# Reshaping a minibinder for bacterial tRNA-specific adenosine deaminase

The target is bacterial tRNA-specific adenosine deaminase.

Target sequence: MNIEKDIFFMKQALREARQAYDEDEVPVGCVIVKDNKIIARGHNTIEKLQDPTAHAEILCIGAAAQYLENWRLVDTVLYCTLEPCLMCAGAIQQARVRRIVWAAPDLRLGAGGSWINVFTEKHPFHRVECFSGICREESEQLMKQFFIEKRKEKREK

Starting binder sequence: RATARALLAGDEGVTPEELFDLLDELIRLYPDNPDFAFYREFFQETRKIFSPLFFFEMMRNNVDVDLDEFARQ

All structures and binding effects described here are computed predictions rather than measurements.

## Helices 3 and 4 and the loop between them

The first mutant combines two binder substitutions, p.Leu29Ala and p.Phe50Ile. Leu29, in helix 2, has no lasting contact with the target, while the loop residue Phe50 rests against target Glu4 and Ile7. The pair is inferior by the score, so the starting design remains the parent sequence, the best so far and the basis for comparison. Ile50 keeps both partners and new contacts appear elsewhere, which leaves the decline unexplained.

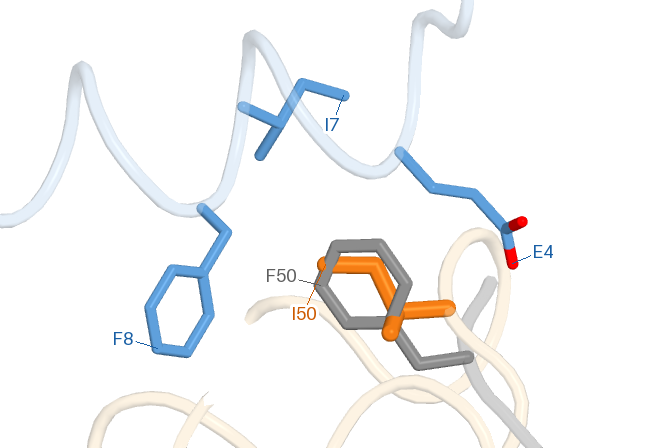
The p.Phe50Ile substitution beside target Glu4, Ile7 and Phe8, with the old side chain gray, the new one orange and target residues blue. In every panel, a dashed line is a polar contact in that particular model; only those that persist from model to model count as bonds in the text.

In helix 3, p.Asp35Arg replaces an aspartate that forms a salt bridge with target Arg15, and p.Tyr39Phe replaces a tyrosine that touches target Phe8 and hydrogen-bonds to target Gln12. By the score, this mutant is far inferior, and it cannot be placed reliably on the target. Repulsion between the arginines, loss of the tyrosine hydroxyl, or both could be responsible.

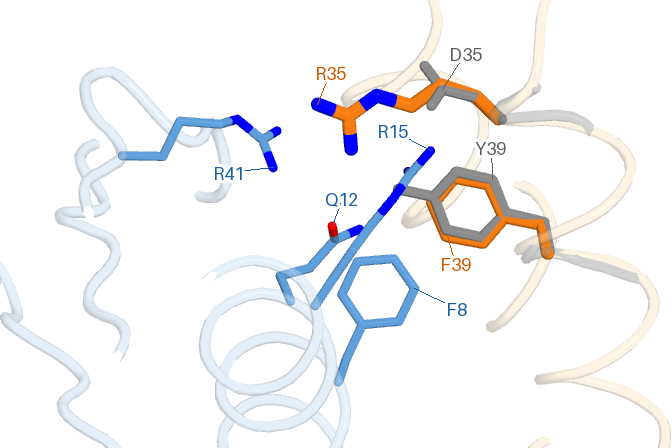
The p.Asp35Arg and p.Tyr39Phe mutant overlaid on the parent's pose, with target Phe8, Gln12, Arg15 and Arg41.

Next come p.Phe42Asp and p.Met58Tyr. Binder Phe42, in helix 3, lies against target Phe8 and Lys11, and binder Met58, in helix 4, meets target Lys5, Phe8 and Phe9. The result is far inferior by the score, with no dependable binding geometry. Burying a charge near target Phe8 may be costly, and a rigid tyrosine may not fit where methionine does.

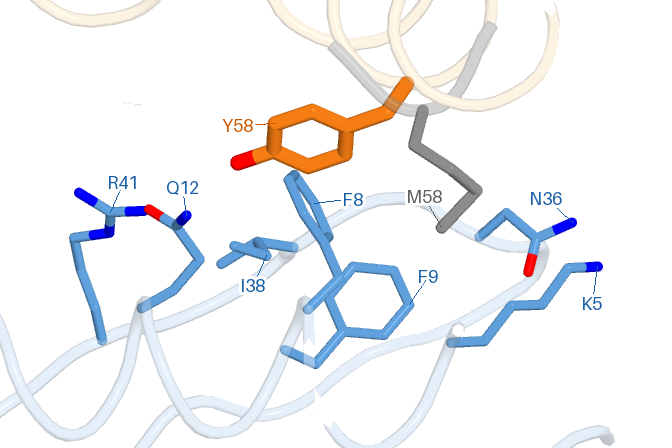
The p.Met58Tyr substitution with nearby target residues, including Lys5, Phe8 and Phe9.

Another mutant pairs p.Phe42Leu, again facing target Phe8 and Lys11, with p.Phe54Ile, which removes a helix 4 ring from target Glu4 and Lys5. It scores about level with the parent sequence and is not kept. Binder Leu42 retains both partners, while Ile54 loses its hold. Binder Phe55 now reaches target Phe8, and binder Phe50 leaves target Ile7, so gains and losses may cancel.

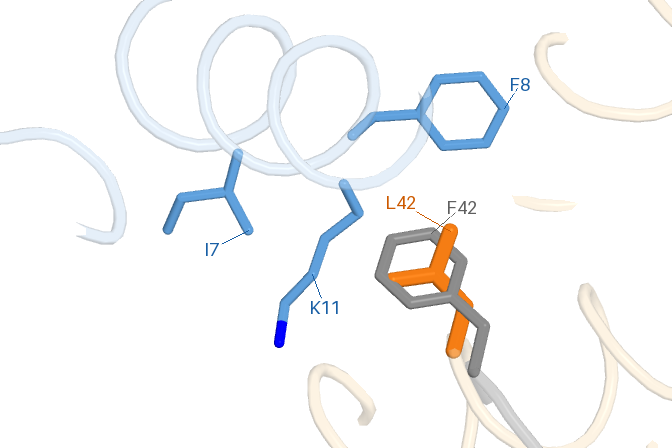
The p.Phe42Leu substitution beside target Ile7, Phe8 and Lys11.

Within helix 4, p.Met58Ser shortens the side chain touching target Lys5, Phe8 and Phe9. It comes with p.Asn62Tyr, where the asparagine hydrogen-bonds to the backbone of target Asn36 and Ile38 and leans on the latter. This pair proves far inferior by the score, and its position on the target is uncertain. It probably sacrifices both hydrophobic contact and a polar anchor.

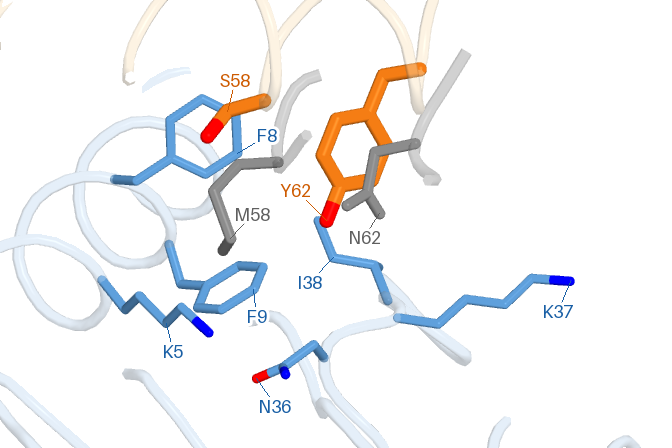
The p.Met58Ser and p.Asn62Tyr substitutions near target Phe8, Phe9, Asn36 and Ile38.

Back in helix 3, p.Phe42Pro replaces the ring beside target Phe8 and Lys11, while p.Glu45Gln neutralizes that lysine's salt-bridge partner. The score rates the mutant far inferior, and no trustworthy complex emerges. Proline, which cannot donate a backbone hydrogen bond, may distort the helix, though the lost charge could also matter.

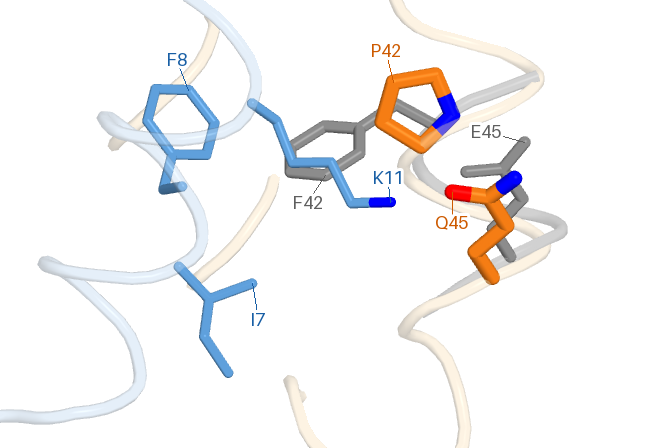
The p.Phe42Pro and p.Glu45Gln mutant overlaid on the parent's pose, with target Ile7, Phe8 and Lys11.

## Around target Ile7 and Phe8

On its own, p.Phe50Ile exchanges the loop's ring at target Glu4 and Ile7 for a smaller, branched side chain. It is inferior by the score. The binder's placement is too uncertain for contacts to explain why, but this parent sequence appears to prefer phenylalanine here.

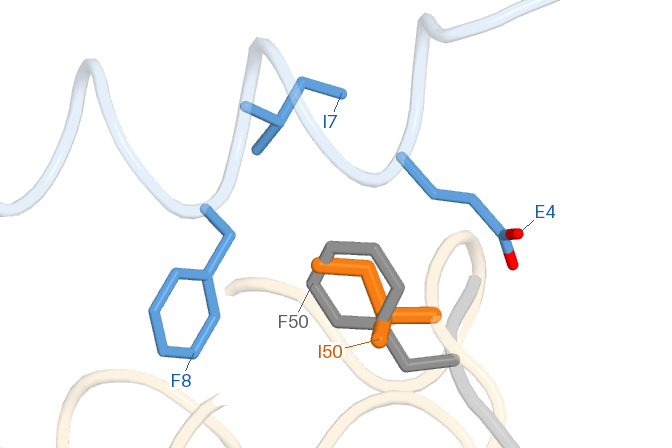
The single p.Phe50Ile substitution beside target Glu4, Ile7 and Phe8.

The next mutant carries p.Phe42Met and p.Ile49Val. Binder Phe42 contacts target Phe8 and Lys11, whereas Ile49, in the binder's loop, only grazes target Glu4. The combination is far superior by the score and becomes the parent sequence. Met42 keeps both contacts and adds target Gln12, binder Phe55 gains target Phe8, and Val49 still just brushes target Glu4. Flexible methionine may fit this helical surface better than a ring, although neither substitution can be credited alone.

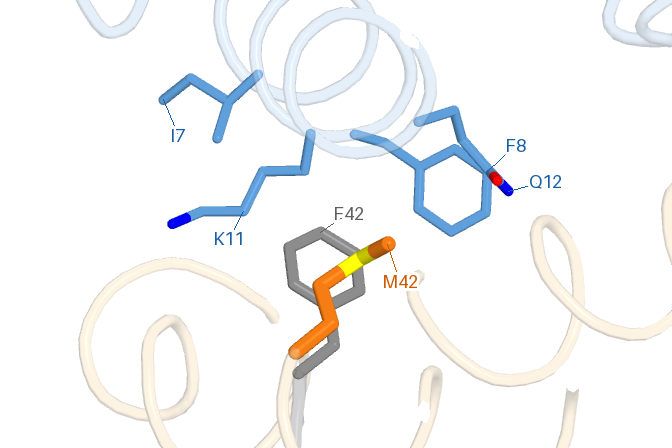
The p.Phe42Met substitution among target Ile7, Phe8, Lys11 and Gln12.

In this new background, p.Phe50Ile replaces a ring touching target Glu4, Ile7 and Phe8. The mutant is superior by the score and is carried forward as the parent sequence. Ile50 holds the same partners, binder Val49 reaches target Ile7, and binder Ser51 makes a backbone hydrogen bond to target Glu4. Binder Met58 trades target Lys5 for target Asn36. The same substitution hurt earlier, so its value depends on its neighbors: perhaps the changes at binder positions 42 and 49 let the loop settle differently.

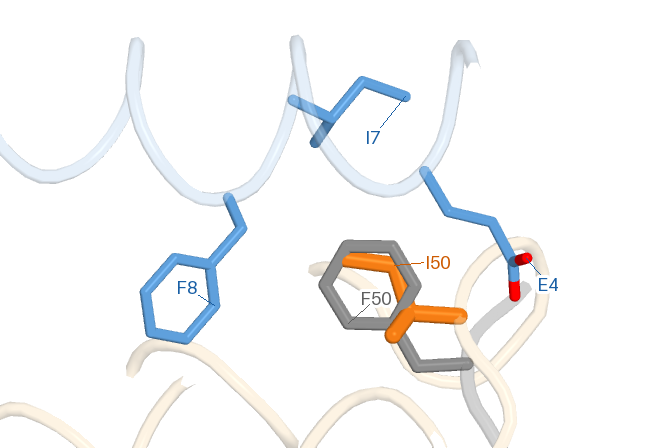
The p.Phe50Ile substitution facing target Glu4, Ile7 and Phe8.

With p.Ile50Val and p.Met58Ile, the loop residue at target Glu4, Ile7 and Phe8 gets smaller, and the helix 4 residue at target Phe8, Phe9 and Asn36 becomes branched. By the score this is far inferior, and the modelled complex is unreliable. Both replacements are hydrophobic, which suggests that reach and shape matter too.

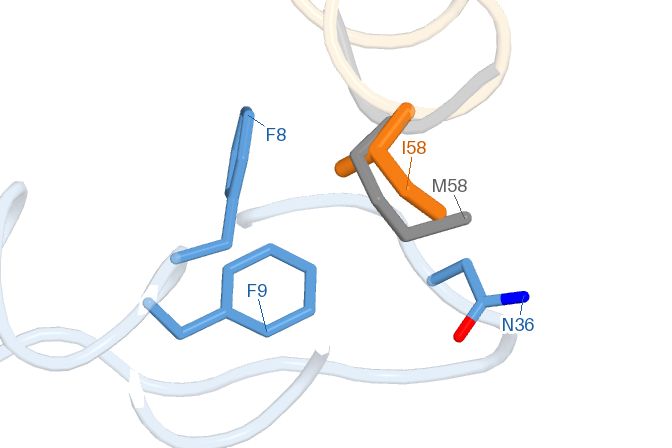
The p.Met58Ile substitution beside target Phe8, Phe9 and Asn36.

## Outside the contact surface

The substitutions p.Ala37Arg, in helix 3, and p.Val63Thr, in a loop, alter residues with no persistent target partner. The score is essentially unchanged, and the parent sequence stays. Neither new side chain engages the target, which likely explains the indifference.

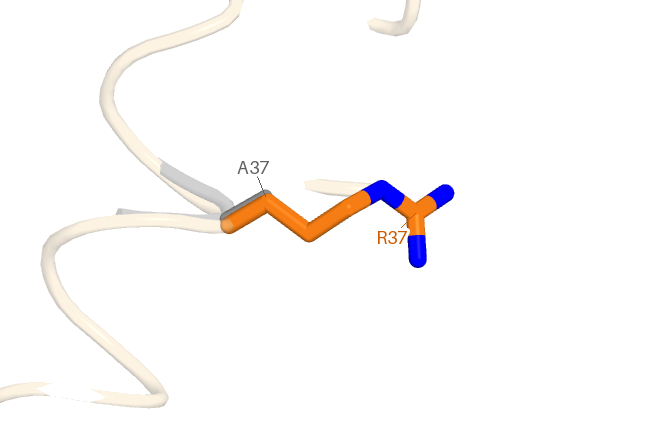
The p.Ala37Arg substitution, with no target residue near enough to draw.

Binder Asp11, changed by p.Asp11Ser, sits in a loop and also lacks a regular target contact. This mutant scores on a par with the parent sequence and is set aside. Serine finds no partner either, so the charge here seems dispensable.

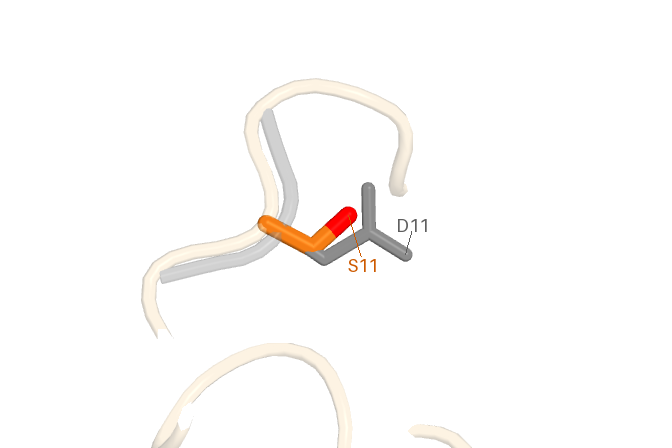
The p.Asp11Ser substitution, with no target residue within drawing range.

## Around target Lys11 and Gln12

Together, p.Met42Glu and p.Met58Tyr replace one methionine touching target Phe8, Lys11 and Gln12 and another touching target Phe8, Phe9 and Asn36. The mutant comes out far inferior by the score, without a credible docked arrangement. As with the earlier aspartate and tyrosine pairing, buried charge or excess bulk could be the cause.

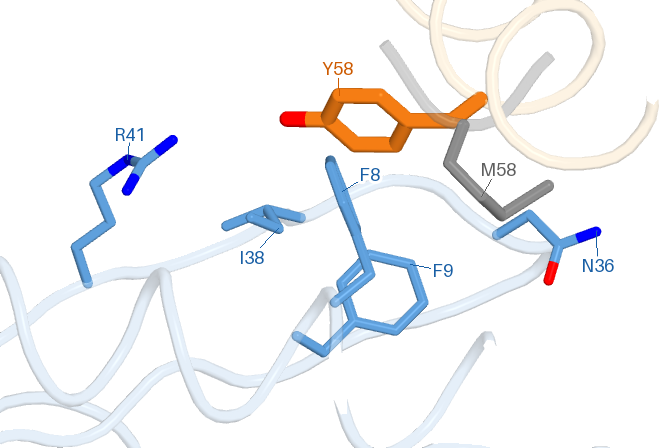
The p.Met58Tyr substitution near target Phe8, Phe9, Asn36, Ile38 and Arg41.

Alone, p.Met42Gln swaps the methionine at target Phe8, Lys11 and Gln12 for a polar residue of similar length. It is inferior by the score. Gln42 still touches target Phe8 and Lys11, and hydrogen-bonds to target Gln12 and the backbone of target Phe8. However, binder Tyr39 loses its own bond to target Gln12. The new bonds probably fail to repay that loss and the cost of stripping water from an amide.

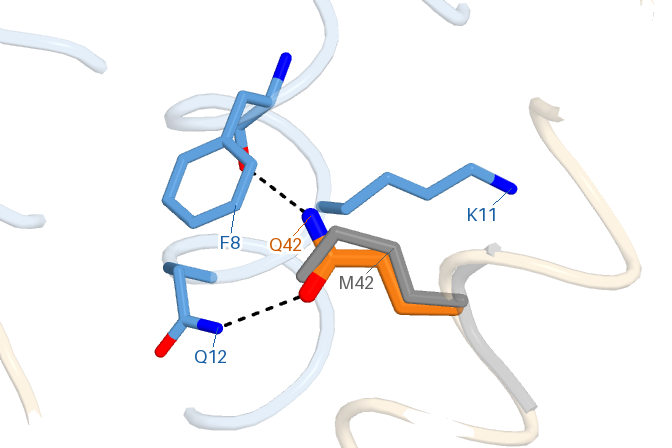
The p.Met42Gln substitution beside target Phe8, Lys11 and Gln12.

Next, p.Glu45Asp shortens an acidic side chain that pairs with target Lys11 but also lies near the like-charged target Glu138. The score is about even, and the parent sequence keeps glutamate. Asp45 preserves the salt bridge and avoids the nearby acid, suggesting that the repulsion costs little.

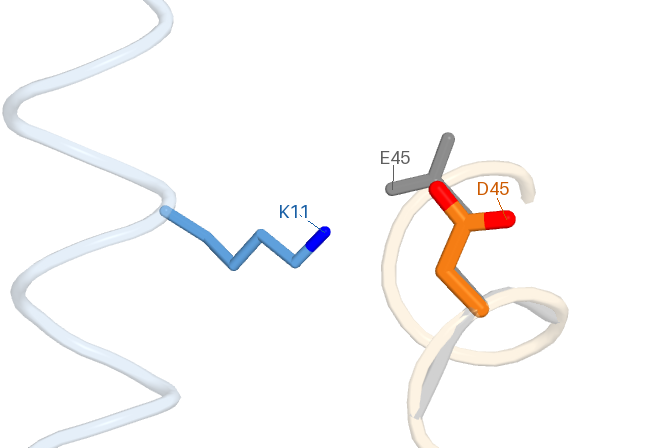
The p.Glu45Asp substitution beside target Lys11.

The same p.Glu45Asp then joins p.Thr46Gln, which replaces a helix 3 threonine resting on target Lys11. The score puts this mutant far inferior to the parent sequence. The salt bridge survives, but Gln46 contacts target Ile7 instead. Binder Val49 and Ile50 both lose that isoleucine, and Ile50 also loses target Phe8. Because p.Glu45Asp alone changes little, the longer glutamine is the likely cause, perhaps by displacing the loop.

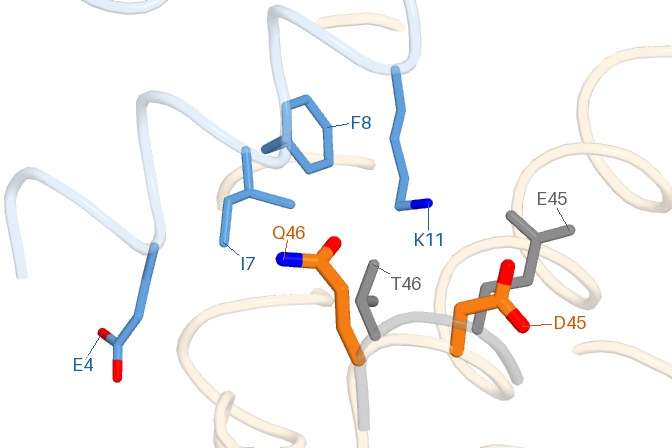
The p.Glu45Asp and p.Thr46Gln substitutions with target Glu4, Ile7, Phe8 and Lys11.

Combining p.Met42Gln with p.Phe55Val changes the methionine at target Phe8, Lys11 and Gln12 along with a helix 4 ring that also meets target Phe8. This mutant is far inferior by the score, and its binding mode is unresolved. The drop exceeds that of p.Met42Gln alone, suggesting that binder Phe55 helps enclose the target's ring.

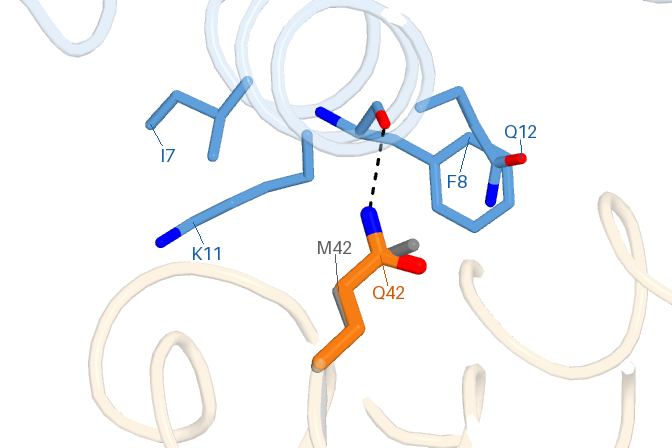
The p.Met42Gln substitution among target Ile7, Phe8, Lys11 and Gln12.

## What this target wants from a binder

The best design overall carries p.Phe42Met, p.Ile49Val and p.Phe50Ile. It is far superior to the start by the score, and its interface is predicted with confidence.

Final binder sequence: RATARALLAGDEGVTPEELFDLLDELIRLYPDNPDFAFYREMFQETRKVISPLFFFEMMRNNVDVDLDEFARQ

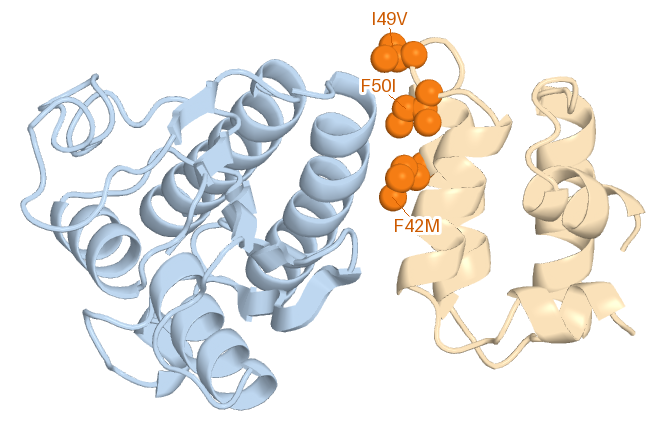
The whole final complex, with the target pale blue, the binder pale orange and side chains that differ from the start as orange spheres.

The predictions favor a hydrophobic enclosure around target Phe8, built from binder Tyr39, Met42, Ile50, Phe55 and Met58. Binder position 42 does best with a flexible, nonpolar side chain. Binder Val49 and Ile50 cover target Ile7, although isoleucine at position 50 is favored only after the changes at 42 and 49.

Polar contacts frame this core in the model. Binder Asp35 and Glu45 pair with target Arg15 and Lys11, respectively, and either acid serves at position 45. Hydrogen bonds link binder Tyr39 to target Gln12, binder Ser51 to target Glu4, and binder Asn62 to the backbone of target Asn36 and Ile38.

The predictions disfavor glutamine at binder position 42 and, apparently, at 46. They also caution against acids or proline at 42, replacing Met58, shrinking Phe55, and disrupting the binder's polar anchors, though that evidence comes only from paired substitutions. The changes confined to sites outside the interface bring no predicted gain in binding.